# Shaping an antibody interface against NapD

NapD is a small bacterial chaperone that assists the maturation of periplasmic nitrate reductase. The site considered here is a largely hydrophobic face of its β-sheet, bordered by acidic residues.

Target sequence: MPIFSYLAIPEKNAVDEMCAELEATPHCEVITADKKEVVILVTDTPDNDTEEKLQQQLKNIKSLQSLSMTFGHADEELTREAQG

Starting antibody Fv: VH: EVQLQESGPSLVKPSQTLSLTCSVTGDSSKKNFVSWIRKFPGNKLEYMGYISRKGITFYHPSLKSRISITRDTSKNQYYLQLNSVTTEDTATYYCARDLFEYWGQGTSVTVSS VL: DIVLTQSPATLSVTPGDSVSLSCRASQSIEELLHWYQQKSHESPRLLIKYGSDLASGIPSRFSGSGSGTDFTLSINSVETEDFGMYFCQQLFNLLFTFGGGTKLEIK

This is the structural model for those sequences.
């Protein structure tokens, strides 16, 4: 099961909207502190196909400026090649 | 105010399973993200893993083959199981919530024959 | 893996002194570092969030600075209740690694 964490950077003045959209997205959970100046996104998907679909869905979130992966772990990596 | 309290046996024999409970009272309403951390003799802290509000678990890779974190949301309790313990698992065990803003008092566990 | 190196290992001071404790990360973790105090027989207490943000209920004599790889916890005019262990922790990734700690003790 692929598990990734990211630093999530919102568009200007869009932190609350970004957090709400990420929390509503299946397989996503947002880790925030009181200030929400730093937003950590954790994704946990059952397989690589679901992970790929999630990545495409995340690209469509308008309130999200960027995601920078900070941790990645996949349970089954035998048939998938990592591409940067 | 949120309060956490760890409970469980203080002595466990090698090769057995360590089972601990974190009981949470009060409500921060933001996140119910509960982590387990342990402190070894010599003041070394080790992050063990978490269970999130949505039930997503993460386990430190060094423990992944032996650890299980579960919960009962109706009781607001969170559970740690650590299988096949050795004397190296002797430590004070803590639960913590909300990105480590709230910590329990800790429970001391000795693994010894 | 991210390694956090805290220095010095032990710092002996007299109440009223001002001190600085160092935490160095083996790679940039941006500002994603927490500082904790742990007194004897107590659980860790969050002091500083995200490098510089004072946690709720923490006296203003505590402050944090730094980003990237070099972080400092400062205590202005140490009080007797401040003696104990101090730990840094990275929140850059899910390993949430802790530093080895600095013991602040009375001289």
């Amino acid at each position: 099961m692929p598990i990734f964490s990211y630093l999530a950077i919102p568009e200007k003045n869009a932190v609350d909207e970004m957090c709400a959209e990420l929390e509503a997205t299946p397989h996503c959970e947002v880790i925030t502190a009181d200030k929400k100046e730093v937003v950590i996104l954790v994704t946990d998907t059952p397989d690589n196909d679901t992970e790929e679909k999630l990545q495409q869905q995340l690209k469509n979130i308008k309130s999200l400026q960027s995601l920078s992966m900070t941790f990645g772990h996949a349970d089954e990596e035998l048939t998938r090649e990592a591409q940067g | 105010e949120v309060q956490l309290q760890e409970s469980g046996p203080s002595l466990v024999k090698p090769s057995q399973t360590l089972s601990l409970t974190c009981s949470v009272t009060g409500d921060s309403s933001k996140k119910n993200f509960v982590s387990w951390i342990r402190k070894f003799p010599g003041n070394k802290l080790e992050y063990m893993g978490y269970i999130s509000r949505k039930g997503i678990t993460f386990y430190h890779p060094s423990l992944k083959s032996r650890i299980s974190i579960t919960r009962d949301t109706s009781k607001n309790q969170y559970y740690l199981q650590l299988n096949s313990v050795t004397t190296e698992d002797t430590a004070t065990y803590y639960c913590a919530r909300d990105l480590f803003e709230y910590w329990g008092q800790g429970t001391s566990v000795t693994v010894s024959s | 893996d991210i390694v956090l190196t805290q220095s010095p290992a032990t710092l002996s001071v007299t109440p009223g002194d001002s001190v600085s404790l160092s935490c160095r990360a083996s790679q940039s973790i941006e500002e994603l570092l927490h500082w904790y105090q742990q007194k004897s027989h107590e659980s860790p207490r969050l002091l500083i969030k995200y490098g510089s943000d004072l946690a709720s209920g923490i006296p203003s004599r505590f402050s944090g600075s730094g980003s990237g790889t070099d972080f400092t916890l400062s205590i202005n005019s140490v009080e007797t209740e401040d003696f104990g262990m101090y730990f840094c922790q990275q929140l850059f990734n899910l390993l949430f690694t802790f530093g080895g700690g600095t013991k602040l003790e009375i001289k």

HC and LC mark the antibody's heavy and light chains, and residues without a prefix belong to NapD. Numbering is sequential along each chain. All structures and outcomes come from computer prediction, with no laboratory measurement behind them.

## CDR-H2 and CDR-L3, on opposite sides of the sheet

The starting Fv is the initial working design. The first mutant combines HC S52->K and HC R53->N. The serine hydrogen-bonds to E29, while the arginine forms a salt bridge with E23 and a backbone hydrogen bond to E29. Compared with the working design, this mutant shows a predicted loss of affinity. HC K52 pairs with E29, but HC N53 makes no lasting contact and the antibody shifts, so the new salt bridge apparently fails to compensate.

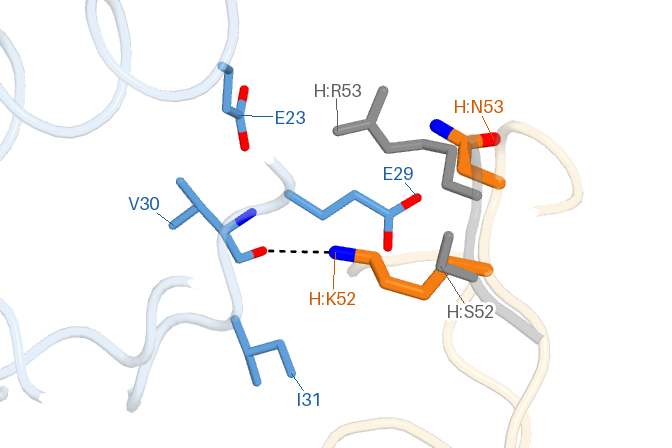
HC S52->K and HC R53->N near E23, E29 and V30, with old side chains gray, new ones orange and target residues blue. Dashes in these pictures mark polar contacts in a single prediction; the text goes by what most predictions agree on, which may be fewer bonds.

Next come HC I56->K, LC F92->Y and LC N93->S. The isoleucine rests against D44, the phenylalanine against L7 and T70, and the asparagine against T70 and F71. Together these changes greatly strengthen the predicted interaction, and the mutant becomes the working design. LC Y92 keeps a backbone hydrogen bond to T70, while the lysine and serine only graze the target. The benefit may come from a shift in pose that brings HC L99 against T32 and lets HC E101 hydrogen-bond to the D34 backbone.

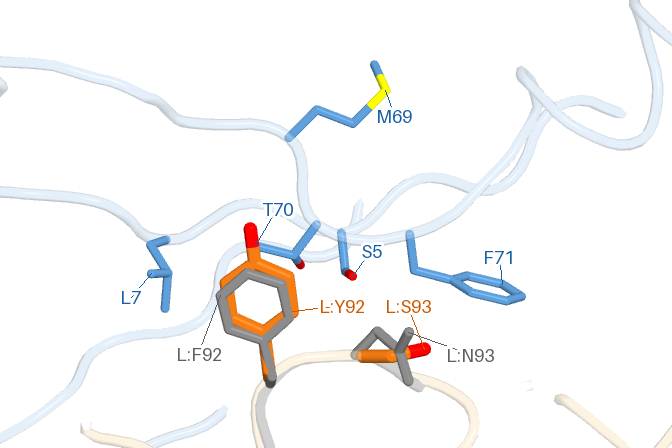
LC F92->Y and LC N93->S beside L7, T70 and F71.

HC F33->Y adds a hydroxyl to a ring lying on I31, and LC Y92->F removes one from a ring on T70. The predicted effect on binding is neutral, so neither is kept. Both contacts persist, and LC F92 regains L7, suggesting that either ring suits these positions.

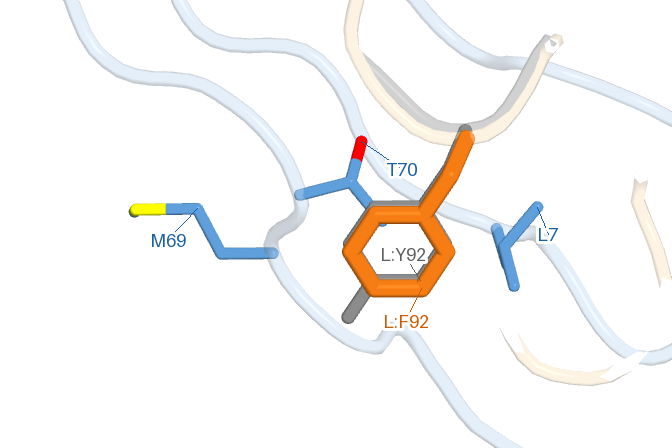
LC Y92->F beside L7, M69 and T70.

## The hydrophobic face and its acidic rim

LC L32->D replaces a leucine touching L7 and V38, alongside LC Y92->F and LC S93->L, whose original residues respectively bond to and brush T70. The modelled interaction loses much of its strength against the working design. No reliable pose emerges, although placing a carboxylate against hydrophobic side chains is a plausible cost.

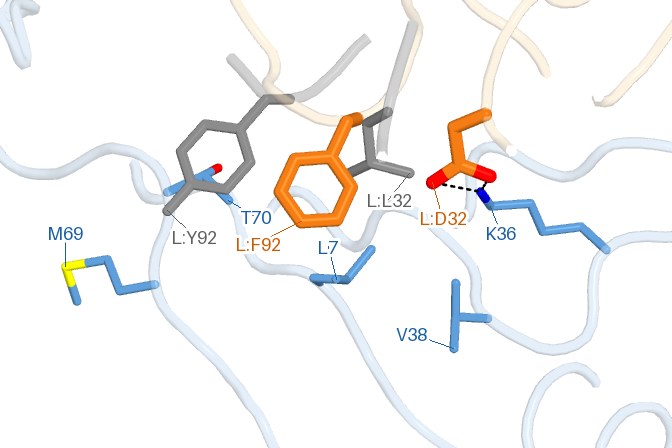
LC Y92->F and LC L32->D with L7, V38 and T70.

HC S52->Y and LC L32->Y put large rings in place of the serine bonded to E29 and the leucine on L7 and V38. Relative to the working design, predicted affinity falls steeply. The antibody cannot be placed with confidence, so crowding is only a possible explanation.

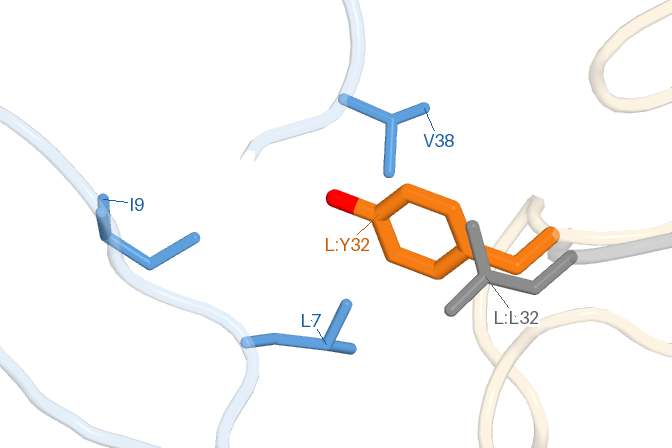
LC L32->Y near L7, I9 and V38.

Another mutant carries HC S52->T, HC L99->I, HC Y102->F and LC S93->R. In that order, the old residues bond to E29, cover I31, T32 and V38, bond to D34, and skim T70 and F71. This combination greatly weakens the predicted interaction, leaving the pose uncertain. Even conservative changes can matter: threonine and isoleucine branch near the backbone, and phenylalanine lacks the hydroxyl for D34. The bulky arginine could also be responsible.

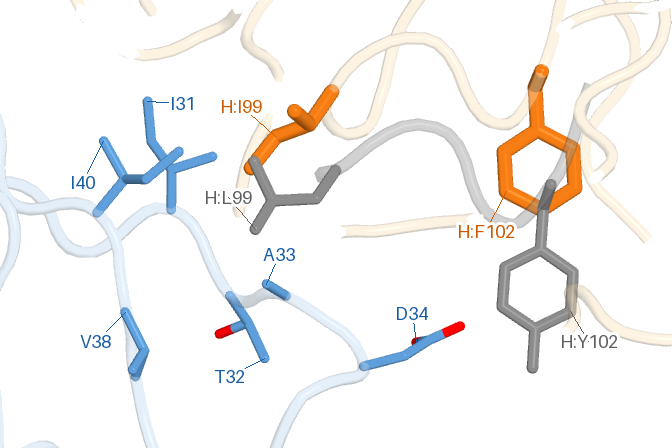
HC L99->I and HC Y102->F with I31, T32, D34 and V38.

HC K54->T replaces a lysine that hydrogen-bonds to the backbone of E23, T25 and C28. It comes with HC Y102->E, at the bond to D34, and LC K49->F, at a salt bridge with E37. The computed effect on binding is negative. HC T54 bonds to E29, LC F49 merely leans on E37, and HC E102 sits near the like-charged D34. Losing two positive charges and adding a negative one probably suits this acidic rim poorly.

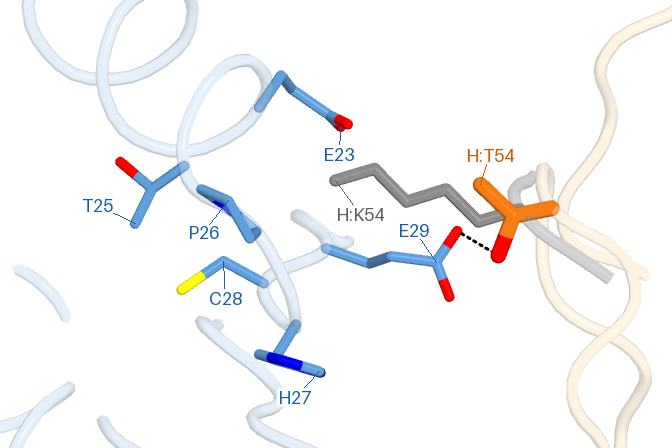
HC K54->T near E23, T25, C28 and E29.

HC Y50->F, HC L99->F, LC Y50->F and LC L94->V alter the packing. The HC tyrosine grazes V42, and the HC leucine covers I31, T32 and V38. The LC tyrosine meets E37 and V38, and the LC leucine spans S5, V42 and F71. The modelled interaction is far weaker than the working design's. All the new rings find contacts, but LC V94 no longer reaches V42 and HC E101 loses its hold on A33 and D34. Shape seems to matter beyond hydrophobicity alone.

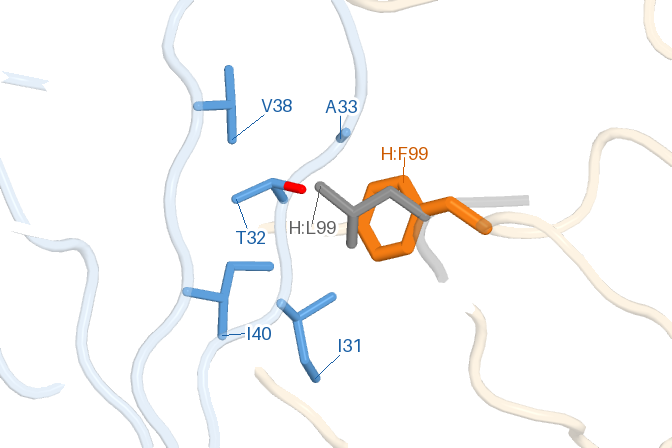
HC L99->F among I31, A33, V38 and I40.

HC S52->R and HC R53->M replace residues hydrogen-bonded to E29 and, for the arginine, the V30 backbone. LC L91->N accompanies them, at a faint contact with I40. Against the working design, this mutant shows a large predicted loss of affinity. HC R52 pairs with E29 and LC N91 meets I40, but HC M53 disengages. The pose shifts and HC K54 loses its bonds to E23, C28 and E29, which may outweigh the added salt bridge.

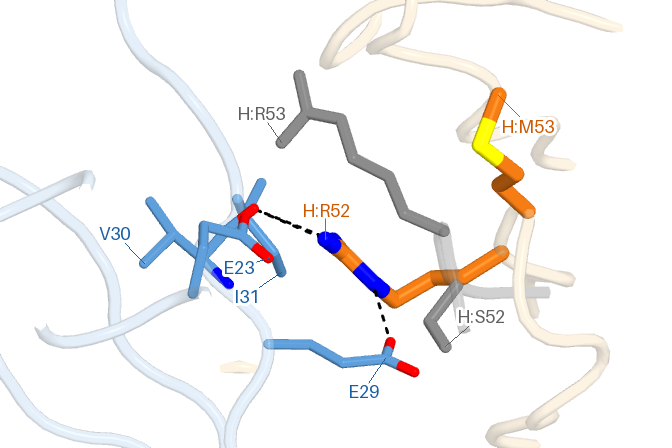
HC S52->R and HC R53->M near E23, E29 and V30.

## The contacts around I31 and F71

HC L99->F, at the contact with I31, T32 and V38, now joins LC S93->H, LC L94->S and LC L95->N. The serine lightly touches T70 and F71, and both LC leucines lie against F71. These changes sharply weaken the predicted interaction. No dependable pose is available, but polar replacements would presumably cover F71 less well.

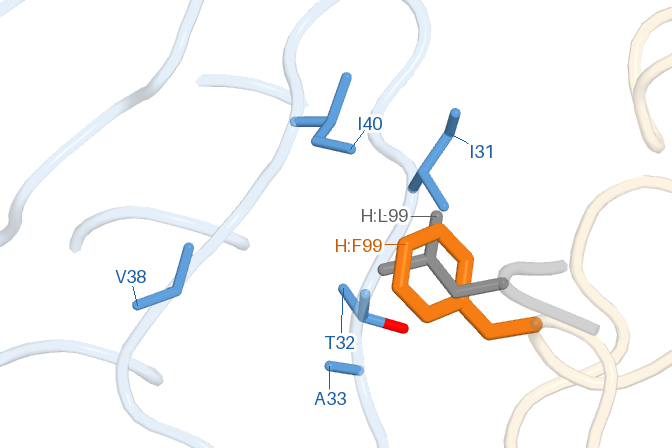
HC L99->F with I31, T32, V38 and I40.

HC F33->L and HC F58->E remove rings from I31 and from I3 and F71, respectively. LC S93->L and LC L95->V change a light and a firmer contact with F71. The expected effect on binding is strongly negative. The new contacts cannot be resolved, though exchanging an aromatic ring for a charge on a hydrophobic patch is a likely contributor.

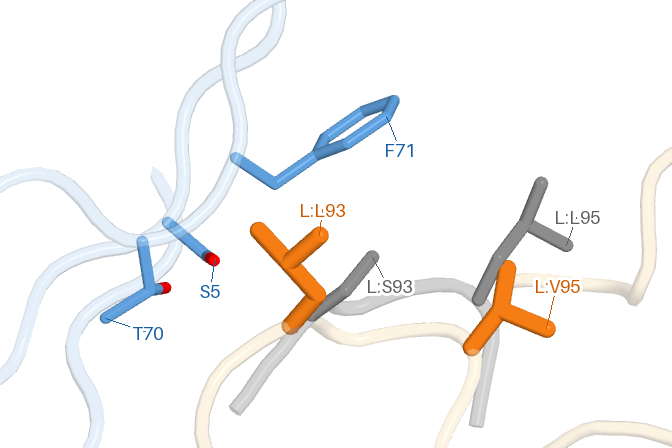
LC S93->L and LC L95->V beside S5, T70 and F71.

The next mutant combines HC S52->D at the E29 hydrogen bond, HC L99->F over I31, T32 and V38, and LC E30->S at a glancing contact with L7. Its modelled interaction loses considerable strength against the working design. HC D52 lies near the like-charged E29, HC F99 meets I31 and I40, and the pose shifts, breaking hydrogen bonds from HC K54. Repulsion and extra bulk may both contribute.

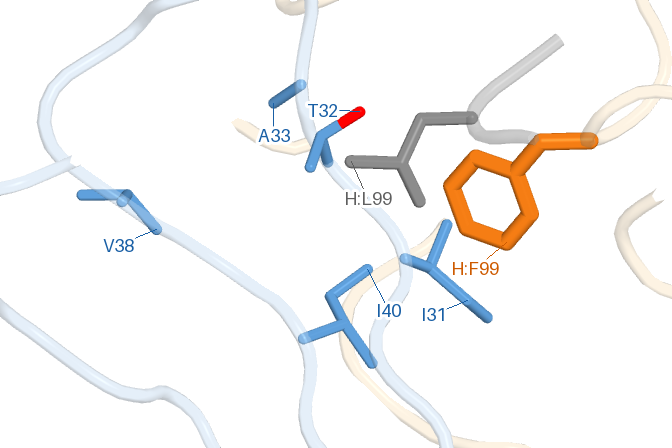
HC L99->F beside I31, V38 and I40.

HC K30->T changes a residue with no stable contact, while LC Y92->F and LC S93->A change those that bond to and brush T70. Predicted affinity is about the same as that of the working design, which is retained. LC F92 keeps the backbone bond and LC A93 settles on T70, but LC L95 leaves F71, so small gains and losses may cancel.

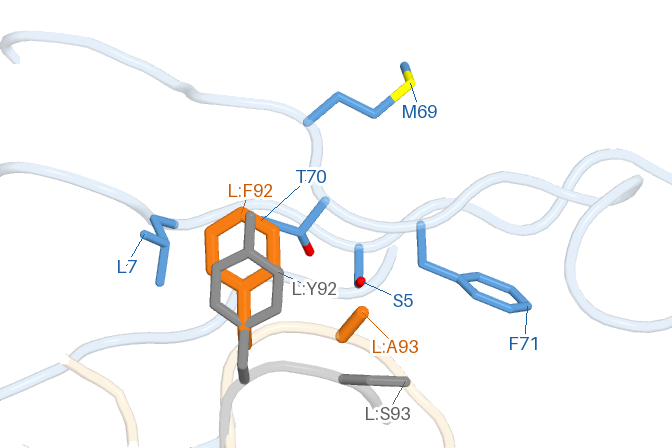
LC Y92->F and LC S93->A near L7, T70 and F71.

## The E23 and D34 edges, with CDR-L3

HC R53->K replaces the arginine bonded to E29 and the V30 backbone, and LC S93->A replaces the serine skimming T70 and F71. The pair strengthens the predicted interaction and is carried into the working design. HC K53 forms a salt bridge with E23, and LC A93 rests on T70. Lysine may fit the acidic edge better, although it is not tested alone.

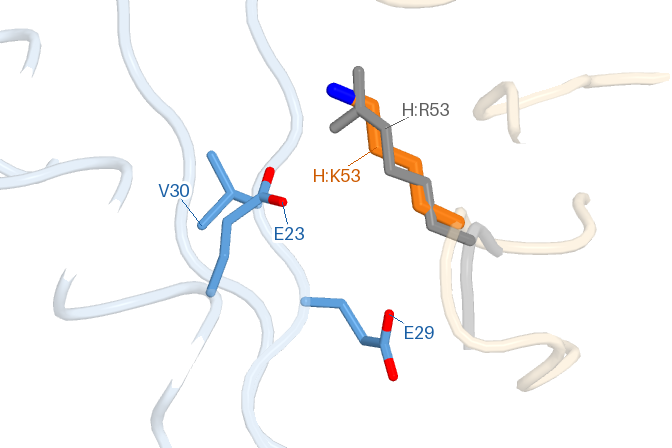
HC R53->K near E23, E29 and V30.

HC N32->R and HC V34->W change residues with no persistent target contact. With them come LC A93->S, at the contact with T70, and LC F96->Y, at a ring touching I31 and I40. The predicted effect on binding is positive, and all four are kept. HC R32 forms a salt bridge with D34, HC W34 makes no steady contact, and both LC residues touch the target only lightly. The new charge pair is a plausible reason, but its share cannot be separated from the others.

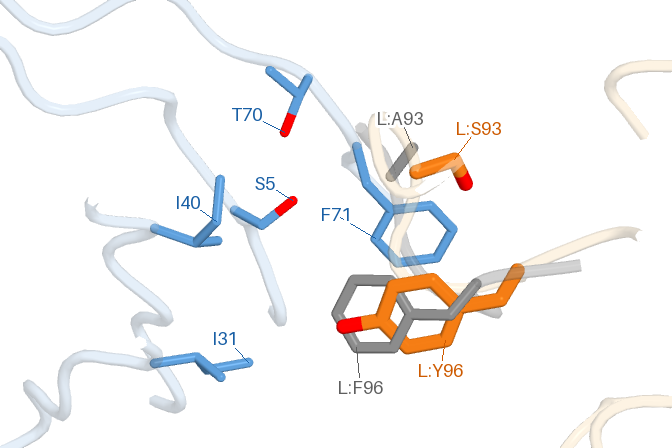
LC A93->S and LC F96->Y with I31, I40, T70 and F71.

## The whole interface

This last mutant is the best design overall, with a confidently modelled interface and far better predicted binding than the start. It carries HC N32->R, HC V34->W, HC R53->K, HC I56->K, LC F92->Y, LC N93->S and LC F96->Y.

Final sequence: VH: EVQLQESGPSLVKPSQTLSLTCSVTGDSSKKRFWSWIRKFPGNKLEYMGYISKKGKTFYHPSLKSRISITRDTSKNQYYLQLNSVTTEDTATYYCARDLFEYWGQGTSVTVSS VL: DIVLTQSPATLSVTPGDSVSLSCRASQSIEELLHWYQQKSHESPRLLIKYGSDLASGIPSRFSGSGSGTDFTLSINSVETEDFGMYFCQQLYSLLYTFGGGTKLEIK

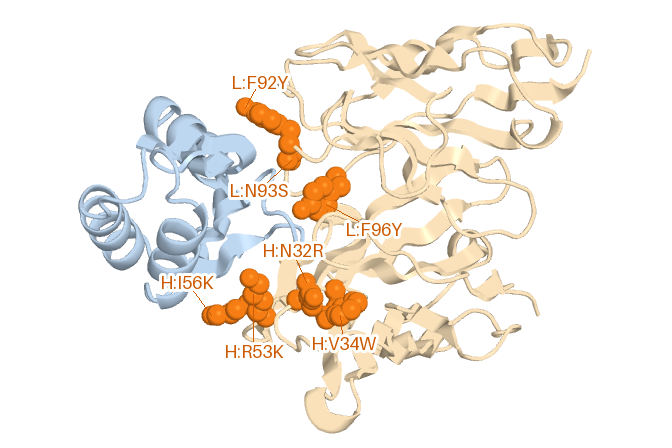
The final complex, with NapD pale blue, the antibody pale orange and side chains that differ from the start as orange spheres.

The predictions favor a closely fitted hydrophobic center: aromatic rings at HC 33 over I31 and HC 58 over I3 and F71, and leucines at HC 99 on I31, LC 32 on V38, and LC 94 and LC 95 on F71. LC 92 accepts phenylalanine or tyrosine, bonding to T70 through its backbone, and LC 93 does well with serine or alanine.

Around that center, they favor positive charges facing the acidic rim, with HC K53 at E23, HC R32 and HC R97 at D34, and LC K49 at E37. HC K54 holds the backbone at C28, and the small HC S52 hydrogen-bonds to E29.

They disfavor replacing HC S52 or HC L99, putting polar residues on the hydrophobic patches, and adding acids near E29 or D34. Every mutant contains several changes, so these preferences are inferred from patterns across combinations.